# A minibinder on a GyrI-like domain

The binder covered a patch of a GyrI-like domain-containing protein from Bacillaceae where two helical regions and several strands present a mixture of aromatic, polar and charged side chains. All structures and outcomes here were computed, and none came from an assay.

Target sequence: MEIIKLEPFCIVGMKVVCDWRGLSVEMPKAWEEIRNRVMEIENLESNEFYDICLRVQGEEFTQLVGCRVFEINDVPPGMTGVLIPAASYAYFHHLRPENEIADSFGKLHGWVKEQGYTVDPTDFKIQKSSHPQEDGHHLYLRIQNI

Starting binder, 77 residues: NVRVEEFRERLREIEEAFESGSLLVSKVLRKLLKLYSEAKENGMPEELVKEIEDLVNRVMRESEVSPSSIGKFRFED

The two are predicted to dock like this:
């Protein structure tokens, strides 16, 4: 586990706004749609997919599944362009089964506290799928100075 | 009601497992979401459903679980 700073980057993709009850229905739909429509996105920087929790407000989650672009231009119908600001993250490359990602975020959170950093629970959590030729998921938990 | 008390006992067991760290968070969540689904399906009192929901929210908040993971859980066993 390590601390990484990410420069700002742009994502174009499908936004989902729901509570945890809706996630099991809405997220698979969003994933299927983005996978089928990736060719519509202009200025693609890579073919890696991101799944980002952009905001937590009460029980409401704002999720984004999409791809990095060099610049947000003409956004396809039904998609959203979002700028992810520069920030520091606790980082881990998760190589275990996908249904254990929650446990890796828990370990990452515990490690962050041991390092003396603070995590805002409503802040960004980023999952990046590995490149098709690579295993696993890259996990980023946004951190704050004390 | 015996059936309601059975659900409350299952909920208490899951909460104890979460607090003690004896189960992985992913397993805690799968068990909670299965319990929630069963409670709704069997028409459990809204008070009990609310208690289950409160624990789901607590586990997600305290464990920094990405909502992305919820859509990929399977509610087996």
């Amino acid at each position: 586990m390590e601390i990484i700073k990410l420069e700002p980057f742009c994502i174009v993709g499908m936004k989902v706004v729901c509570d945890w009850r809706g996630l099991s229905v809405e997220m698979p739909k969003a994933w299927e749609e983005i996978r089928n429509r990736v060719m519509e996105i202009e200025n693609l920087e890579s073919n890696e997919f991101y799944d980002i929790c952009l905001r937590v407000q009460g029980e409401e989650f704002t999720q984004l599944v999409g791809c990095r672009v060099f610049e947000i231009n003409d956004v396809p119908p039904g998609m959203t362009g979002v700028l992810i600001p520069a920030a520091s993250y606790a980082y881990f490359h998760h190589l275990r089964p996908e249904n254990e990602i929650a446990d890796s975020f828990g370990k990452l959170h515990g490690w962050v506290k041991e390092q003396g950093y603070t995590v805002d629970p409503t802040d960004f959590k980023i999952q990046k799928s590995s490149h098709p030729q690579e295993d696993g998921h890259h996990l980023y938990l946004r951190i704050q100075n004390i | 009601n015996v059936r309601v008390e059975e659900f409350r006992e299952r909920l208490r067991e899951i909460e104890e497992a979460f607090e003690s760290g004896s189960l992985l968070v992913s397993k805690v969540l799968r068990k909670l979401l299965k319990l929630y689904s069963e409670a709704k399906e069997n028409g459990m009192p809204e008070e009990l459903v609310k208690e289950i929901e409160d624990l789901v929210n607590r586990v997600m908040r305290e464990s920094e679980v990405s909502p992305s993971s919820i859509g990929k859980f399977r509610f087996e066993d």

At the outset, binder helices 2 and 3 gathered around the target's Trp20, while the start of helix 2 hydrogen-bonded to its Asp103. A loop and helix 4 lay against the target's strands. In each round, a script made one or more swaps in the current lead.

## Around the target's Trp20

In round 1, L33D with R61Y made predicted binding much weaker. The variant could not be placed reliably on the target. Binder Leu33 had rested against target Trp20, whereas Arg61 had no steady partner. A carboxylate beside the indole ring is the likelier culprit, though the swaps were not separated.

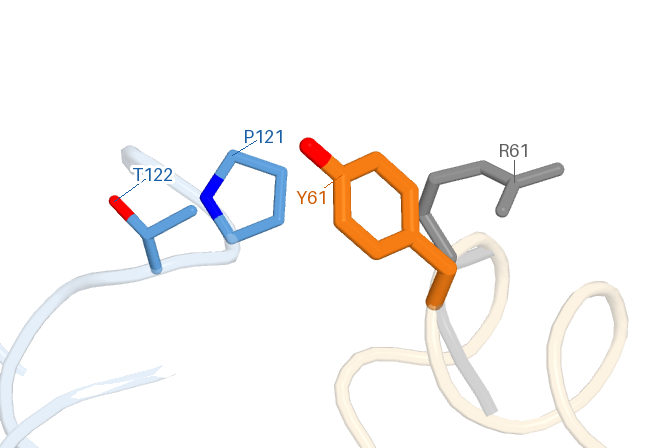
R61Y near target Pro121 and Thr122, with the old side chain gray, the new one orange and target residues blue. The close-ups each come from a single predicted structure, whose polar contacts are dashed; the description keeps to bonds found in a majority of the models.

With Y36H swapped in for round 2, the design ended up a weaker binder in the prediction. Binder Tyr36 had also leaned on target Trp20, and histidine left no dependable binding mode. Its smaller, more polar ring probably covered the tryptophan less well.

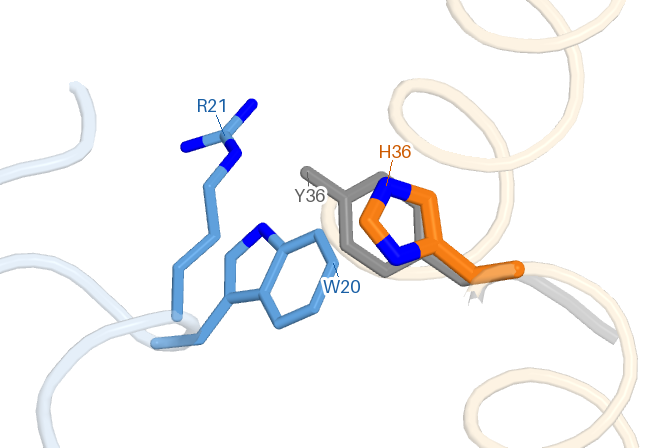
Y36H beside target Trp20 and Arg21.

Round 3's E53L, N57Q, E62I and E64R variant showed greatly reduced predicted binding. Binder Glu53 had formed a salt bridge with target Arg21, Asn57 had hydrogen-bonded to target Trp20 and Glu59, and Glu64 had touched target His109 and Pro121. Glu62 had no regular contact. With several polar contacts altered and no trustworthy complex, the cause stayed unresolved.

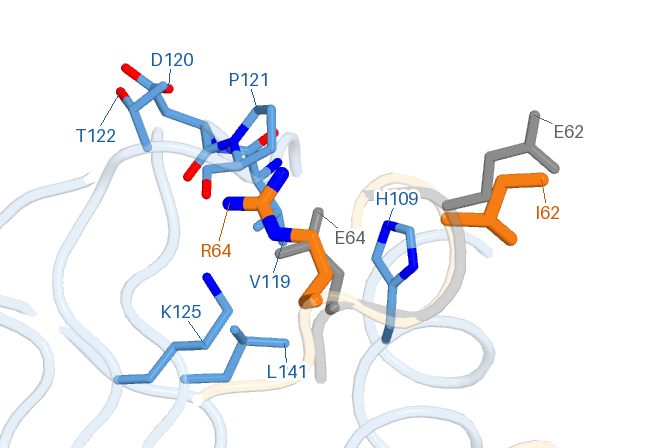
E64R and E62I, laid onto the earlier pose, near target His109, Pro121 and Lys125.

## The target's Ala102 helix and neighbouring strands

In round 4, S69K made modelled binding much weaker. Binder Ser69 had only grazed target Ile101, Ala102 and Gln127, and the lysine variant found no convincing placement. This suggests little room there for a long, charged side chain.

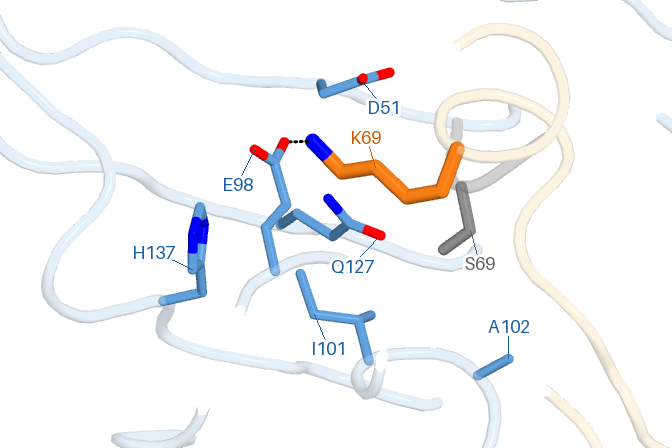
S69K among target Ile101, Ala102 and Gln127.

Round 5 swapped in V25L and R74M, giving a stronger predicted binder that became the current lead. Leu25 kept valine's backbone hydrogen bond to target Asp103 and added contact with target Ala102. Met74 brushed target Asn99, where arginine had lacked a steady partner, and binder Phe75 settled against target Ser24. Extra packing from either swap could explain the gain.

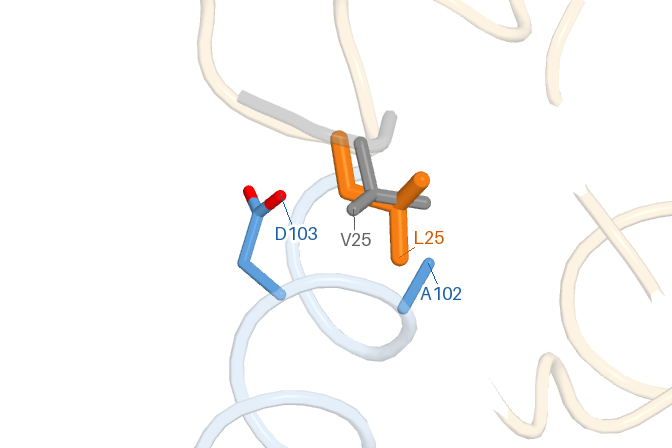
V25L beside target Ala102 and Asp103.

The L25R, E64H, P67M and I70Y variant of round 6 showed reduced computed binding. Arg25 lost the contact with target Ala102, and His64 gave up a salt bridge to target Lys125. Binder Pro67 had nestled among target Leu23, Cys53, Phe61 and Gln63, but methionine met target Met27 and Asp51 instead. Tyr70 kept target Leu23 and added Ser24. The whole binder shifted, losing hydrogen bonds from its Asn57 and Ser68, and the new contacts apparently did not compensate.

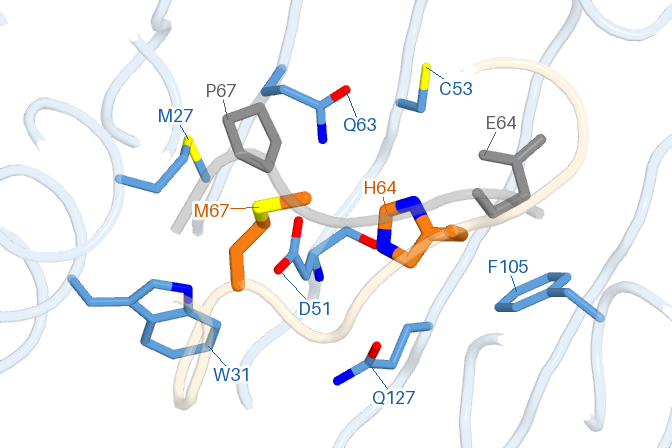
E64H and P67M near target Met27, Asp51, Cys53 and Phe105, with the old binder laid onto the new pose.

In round 7, S69A made predicted binding stronger and was carried forward. Serine had been touching target Ala102, and alanine lay against both that residue and Ile101. Nearby, the backbone of binder Ser63 gained a hydrogen bond to target His109, although Leu25 slipped off target Ala102. A methyl group seems to suit this tight, nonpolar spot better than a hydroxyl or a lysine.

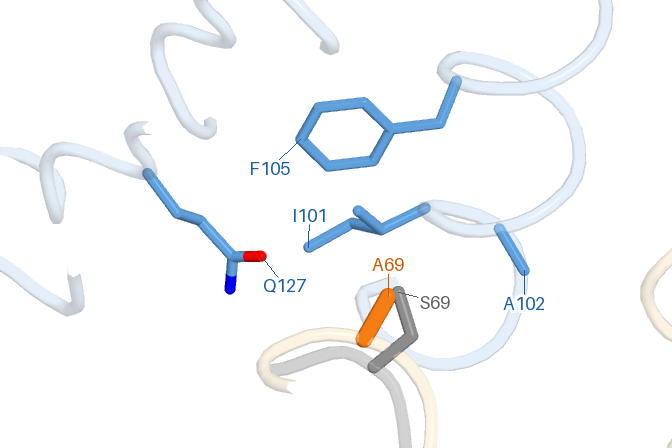
S69A with target Ile101, Ala102, Phe105 and Gln127.

## The binder's loop and its flanking helices

With L24Q and S66D in round 8, the design ended up a weaker predicted binder. Gln24 hydrogen-bonded to target Asp103, which leucine had simply rested on. Asp66 stayed against target Lys125 but lost serine's contact with target Phe105, and binder Met60 left target Phe61. A charge may be costly to bury here, though the swap at 24 could share the blame.

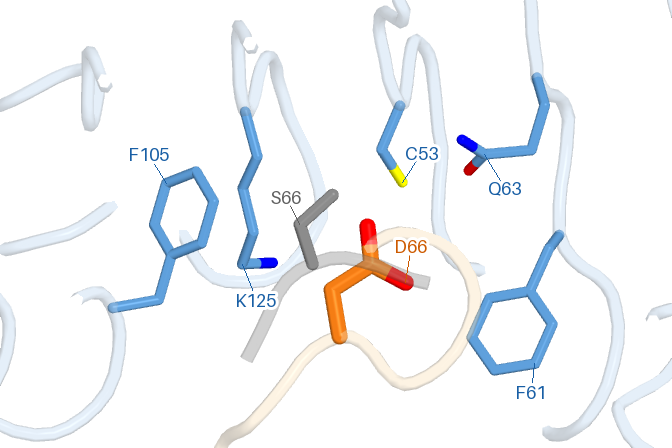
S66D near target Gln63, Phe105 and Lys125.

Round 9's S63N variant showed reduced binding in the model. The backbone hydrogen bond from binder Ser63 to target His109 disappeared, and asparagine only skimmed target Phe105, Gly106 and His109. The larger side chain may have changed how the end of helix 3 sat.

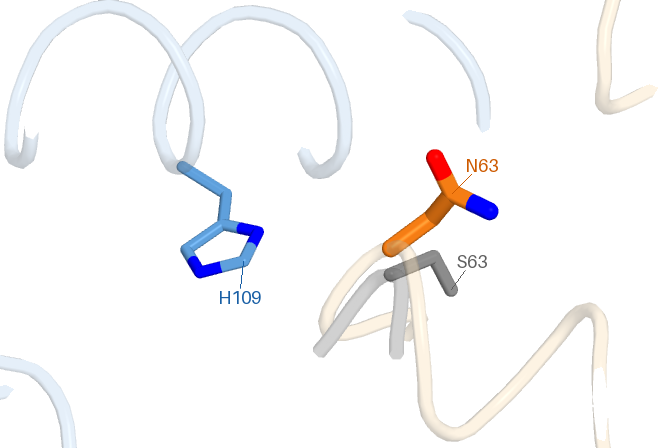
S63N beside target His109.

In round 10, I70Y with E76T made computed binding much weaker. Binder Ile70 had lain against target Leu23, and Glu76 had lightly touched target Asn99. Neither replacement held a contact, and the backbone bond to target His109 went too. Tyrosine may fit poorly here, since it had reached Leu23 only in the shifted binder of round 6, but it was never tested alone.

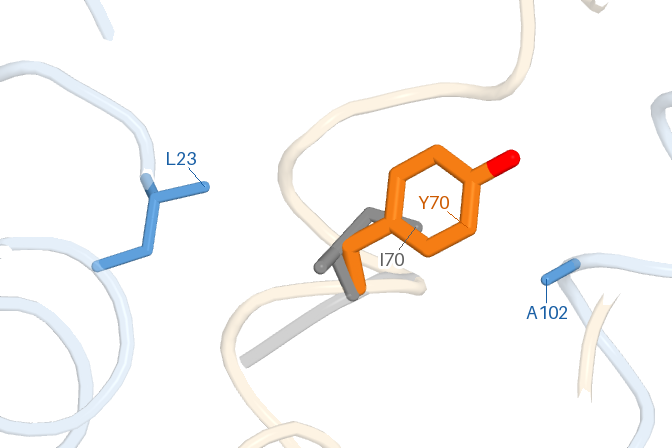
I70Y with target Leu23 and Ala102.

Round 11 swapped in E53S, S63N, E64G and F73L, and the result was a stronger predicted binder, so all four entered the current lead. Ser53 exchanged the salt bridge with target Arg21 for hydrogen bonds to that residue and Trp20. Leu73 sat more fully against target Asn99 than phenylalanine had. Asn63 again lost the bond to target His109, and Gly64 surrendered glutamate's packing and its salt bridge to target Lys125, while binder Arg61 reached target Pro121. Since S63N alone had hurt, its companions presumably offset or removed that cost, perhaps through glycine's backbone freedom.

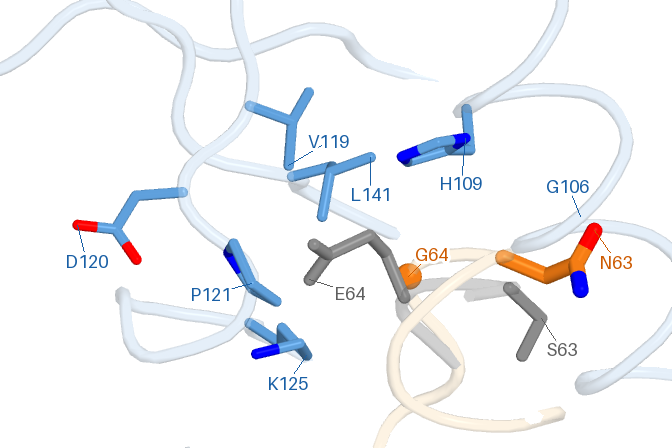
E64G and S63N near target His109, Pro121 and Lys125.

## Binder helix 4 and the target's Leu23 patch

The S53N, R61A, P67I and K72R variant of round 12 showed sharply reduced predicted binding. Asn53 still hydrogen-bonded to target Trp20 and Arg21 but no longer packed against the ring, and Ala61 scarcely reached target Pro121. Ile67 traded target Cys53 for Trp20, while Arg72 preserved the salt bridge to target Glu98. Binder Met74 lost the contacts it had by then made with target Trp20 and Ser24. Replacing proline may have unsettled helix 4, though any of the swaps could have contributed.

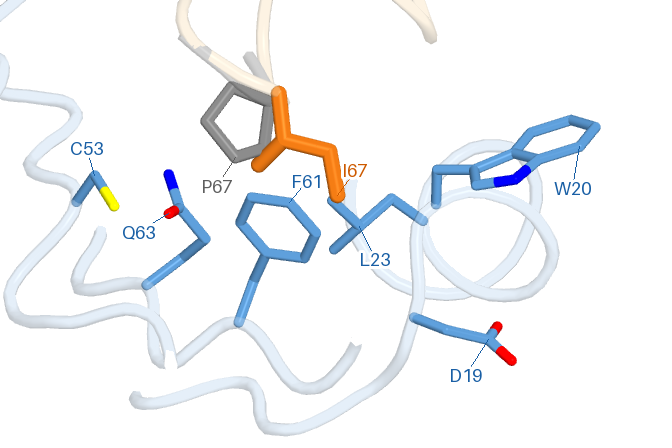
P67I among target Trp20, Leu23, Cys53, Phe61 and Gln63.

In round 13, M74I made essentially no difference to predicted binding, and methionine stayed. Isoleucine dropped the contacts with target Trp20 and Ser24, and binder Phe75 also left Ser24, while binder Ser68 gained a hydrogen bond to the backbone of target Asp51. Either the changes balanced or methionine's packing was worth little.

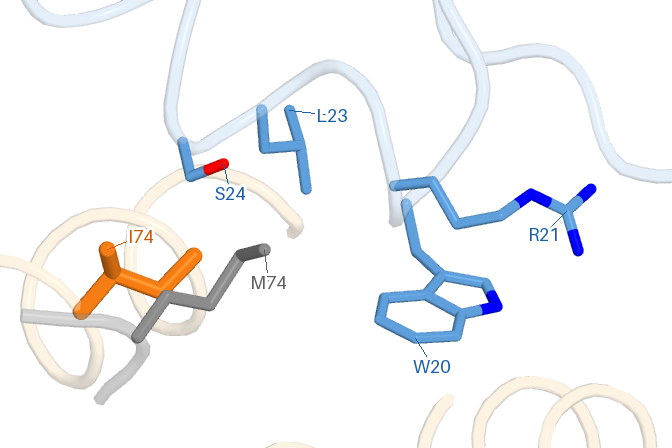
M74I near target Trp20 and Ser24.

With S26T, S53L, V56I and S68D in round 14, the design ended up a far weaker binder by prediction. No reliable complex emerged. All three binder serines had made hydrogen bonds: Ser26 to target Asp103, Ser53 to target Trp20 and Arg21, and Ser68 to target Asp51 and Gln63. Val56 had touched target Trp20. Repulsion between the new Asp68 and target Asp51 is one plausible cause among several.

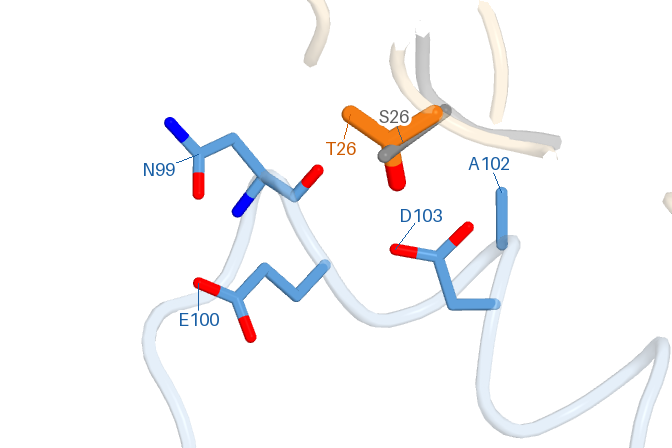
S26T, laid onto the earlier pose, near target Asn99, Ala102 and Asp103.

Round 15's N57H and P67R variant showed greatly reduced modelled binding. His57 moved from target Glu59 to Trp20 and Phe61. Arg67 kept much of proline's packing and added hydrogen bonds and a salt bridge to target Asp123. These contacts do not explain the loss, which might reflect proline's missing rigidity at the start of helix 4.

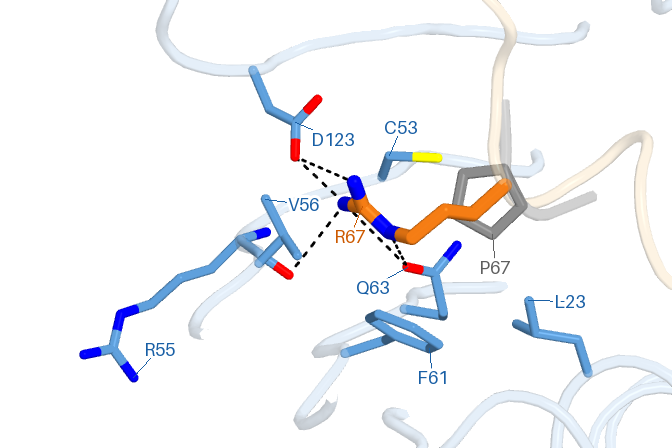
P67R with target Leu23, Cys53, Phe61, Gln63 and Asp123.

## The target's Asp103 and polar strand residues

In round 16, L25W with N63D made predicted binding much weaker. Asp63 recovered a backbone hydrogen bond to target His109, but binder Glu62 lost its own. Trp25 held no steady contact, and the backbones of binder residues 25 and 26 both let go of target Asp103. The bulky indole may have displaced the start of helix 2.

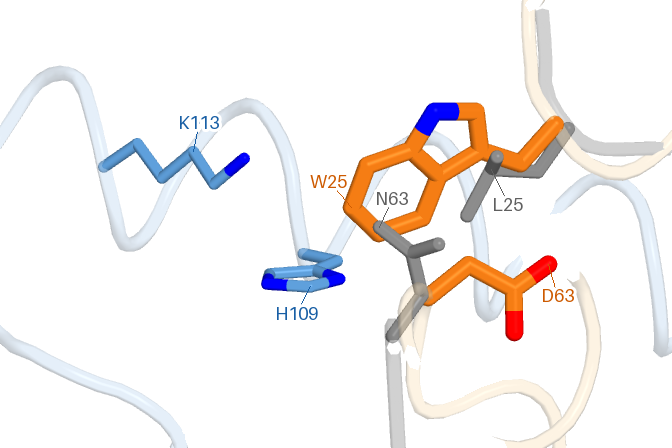
L25W and N63D with target His109 and Lys113, the old binder laid onto the new pose.

Round 17 swapped in S26A and left a weaker predicted binder. Alanine kept the backbone hydrogen bond to target Asp103 but could not supply serine's side-chain bond, and binder Arg61 and Phe75 lost some packing. As a lone swap, this points to the hydroxyl helping to hold the carboxylate.

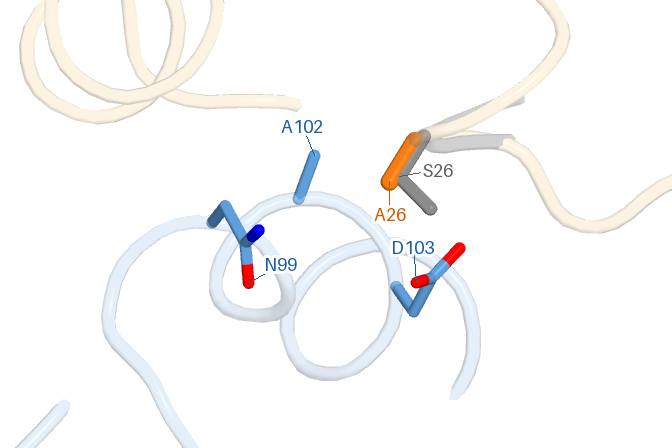
S26A beside target Asn99, Ala102 and Asp103.

The S26K and A69M variant of round 18 showed severely reduced computed binding. Its position on the target was uncertain. Lysine removed the hydroxyl that had bonded to target Asp103, and methionine put a long chain where alanine had fitted against target Ile101 and Ala102. Earlier single swaps at these positions make both suspect.

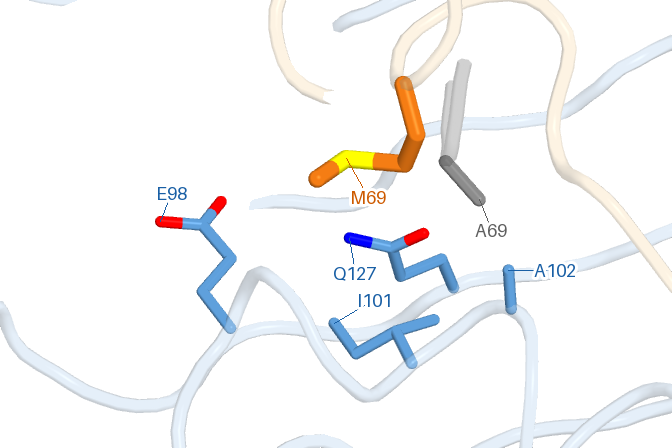
A69M among target Glu98, Ile101, Ala102 and Gln127.

In round 19, S66N with K72P made predicted binding stronger, and both were kept. Asn66 retained serine's contacts with target Phe105 and Lys125 and added hydrogen bonds to target Gln63, Gln127 and the Asp51 backbone. Unlike the aspartate tried earlier, a neutral amide can both donate and accept, which may suit these strands. Pro72 gave up lysine's salt bridge to target Glu98 but lay against that residue and Asn99, so the credit could belong to either swap or both.

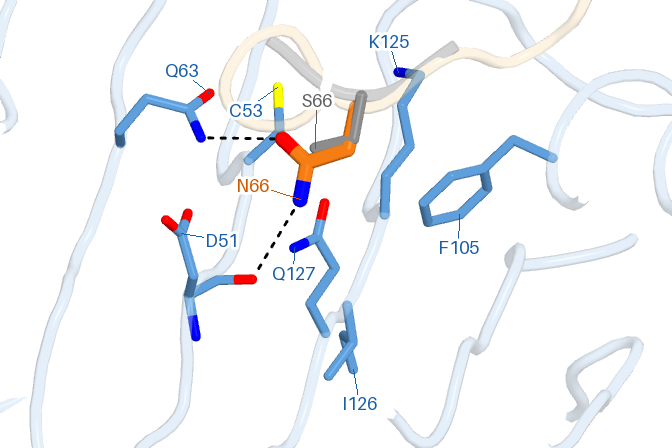
S66N with target Asp51, Gln63, Phe105, Lys125 and Gln127.

## The interface as a whole

The round 19 design was the best overall, with far stronger predicted binding than the start and a confidently modelled interface. It carried V25L, E53S, S63N, E64G, S66N, S69A, K72P, F73L and R74M.

Final binder: NVRVEEFRERLREIEEAFESGSLLLSKVLRKLLKLYSEAKENGMPEELVKEISDLVNRVMRENGVNPSAIGPLMFED

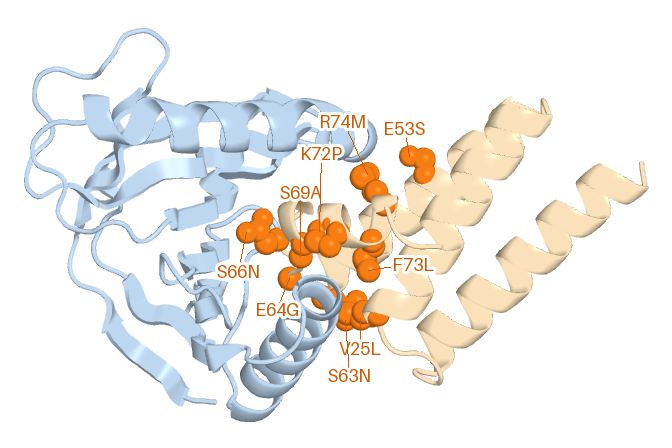
The final complex, with the target pale blue, the binder pale orange and side chains that differ from the start as orange spheres.

The predictions favored nonpolar cover for the target's Trp20, supplied by binder Leu33, Tyr36, Val56 and Ile70, with a small hydrogen-bonding Ser53 alongside. At the target's Asp103, they favored backbone bonds from binder positions 25 and 26, backed by a serine hydroxyl at 26.

Against the strands and adjoining helices, they favored compact side chains at binder positions 66 to 70: a neutral amide at 66, proline at 67 against target Leu23, Cys53 and Phe61, serine at 68 for target Asp51 and Gln63, alanine at 69 against target Ile101 and Ala102, and isoleucine at 70. Single swaps support Ser26, Tyr36 and Ala69 most directly, while the other preferences rest on contacts and combined swaps. Binder position 74 tolerated a change, and the salt bridges from 53, 64 and 72 were all given up in improved designs.

The predictions argue against long side chains at binder position 69 and, less directly, against large aromatics at 25 or 70, acids at 33, 66 or 68, and replacing Pro67, even with a residue that makes more contacts.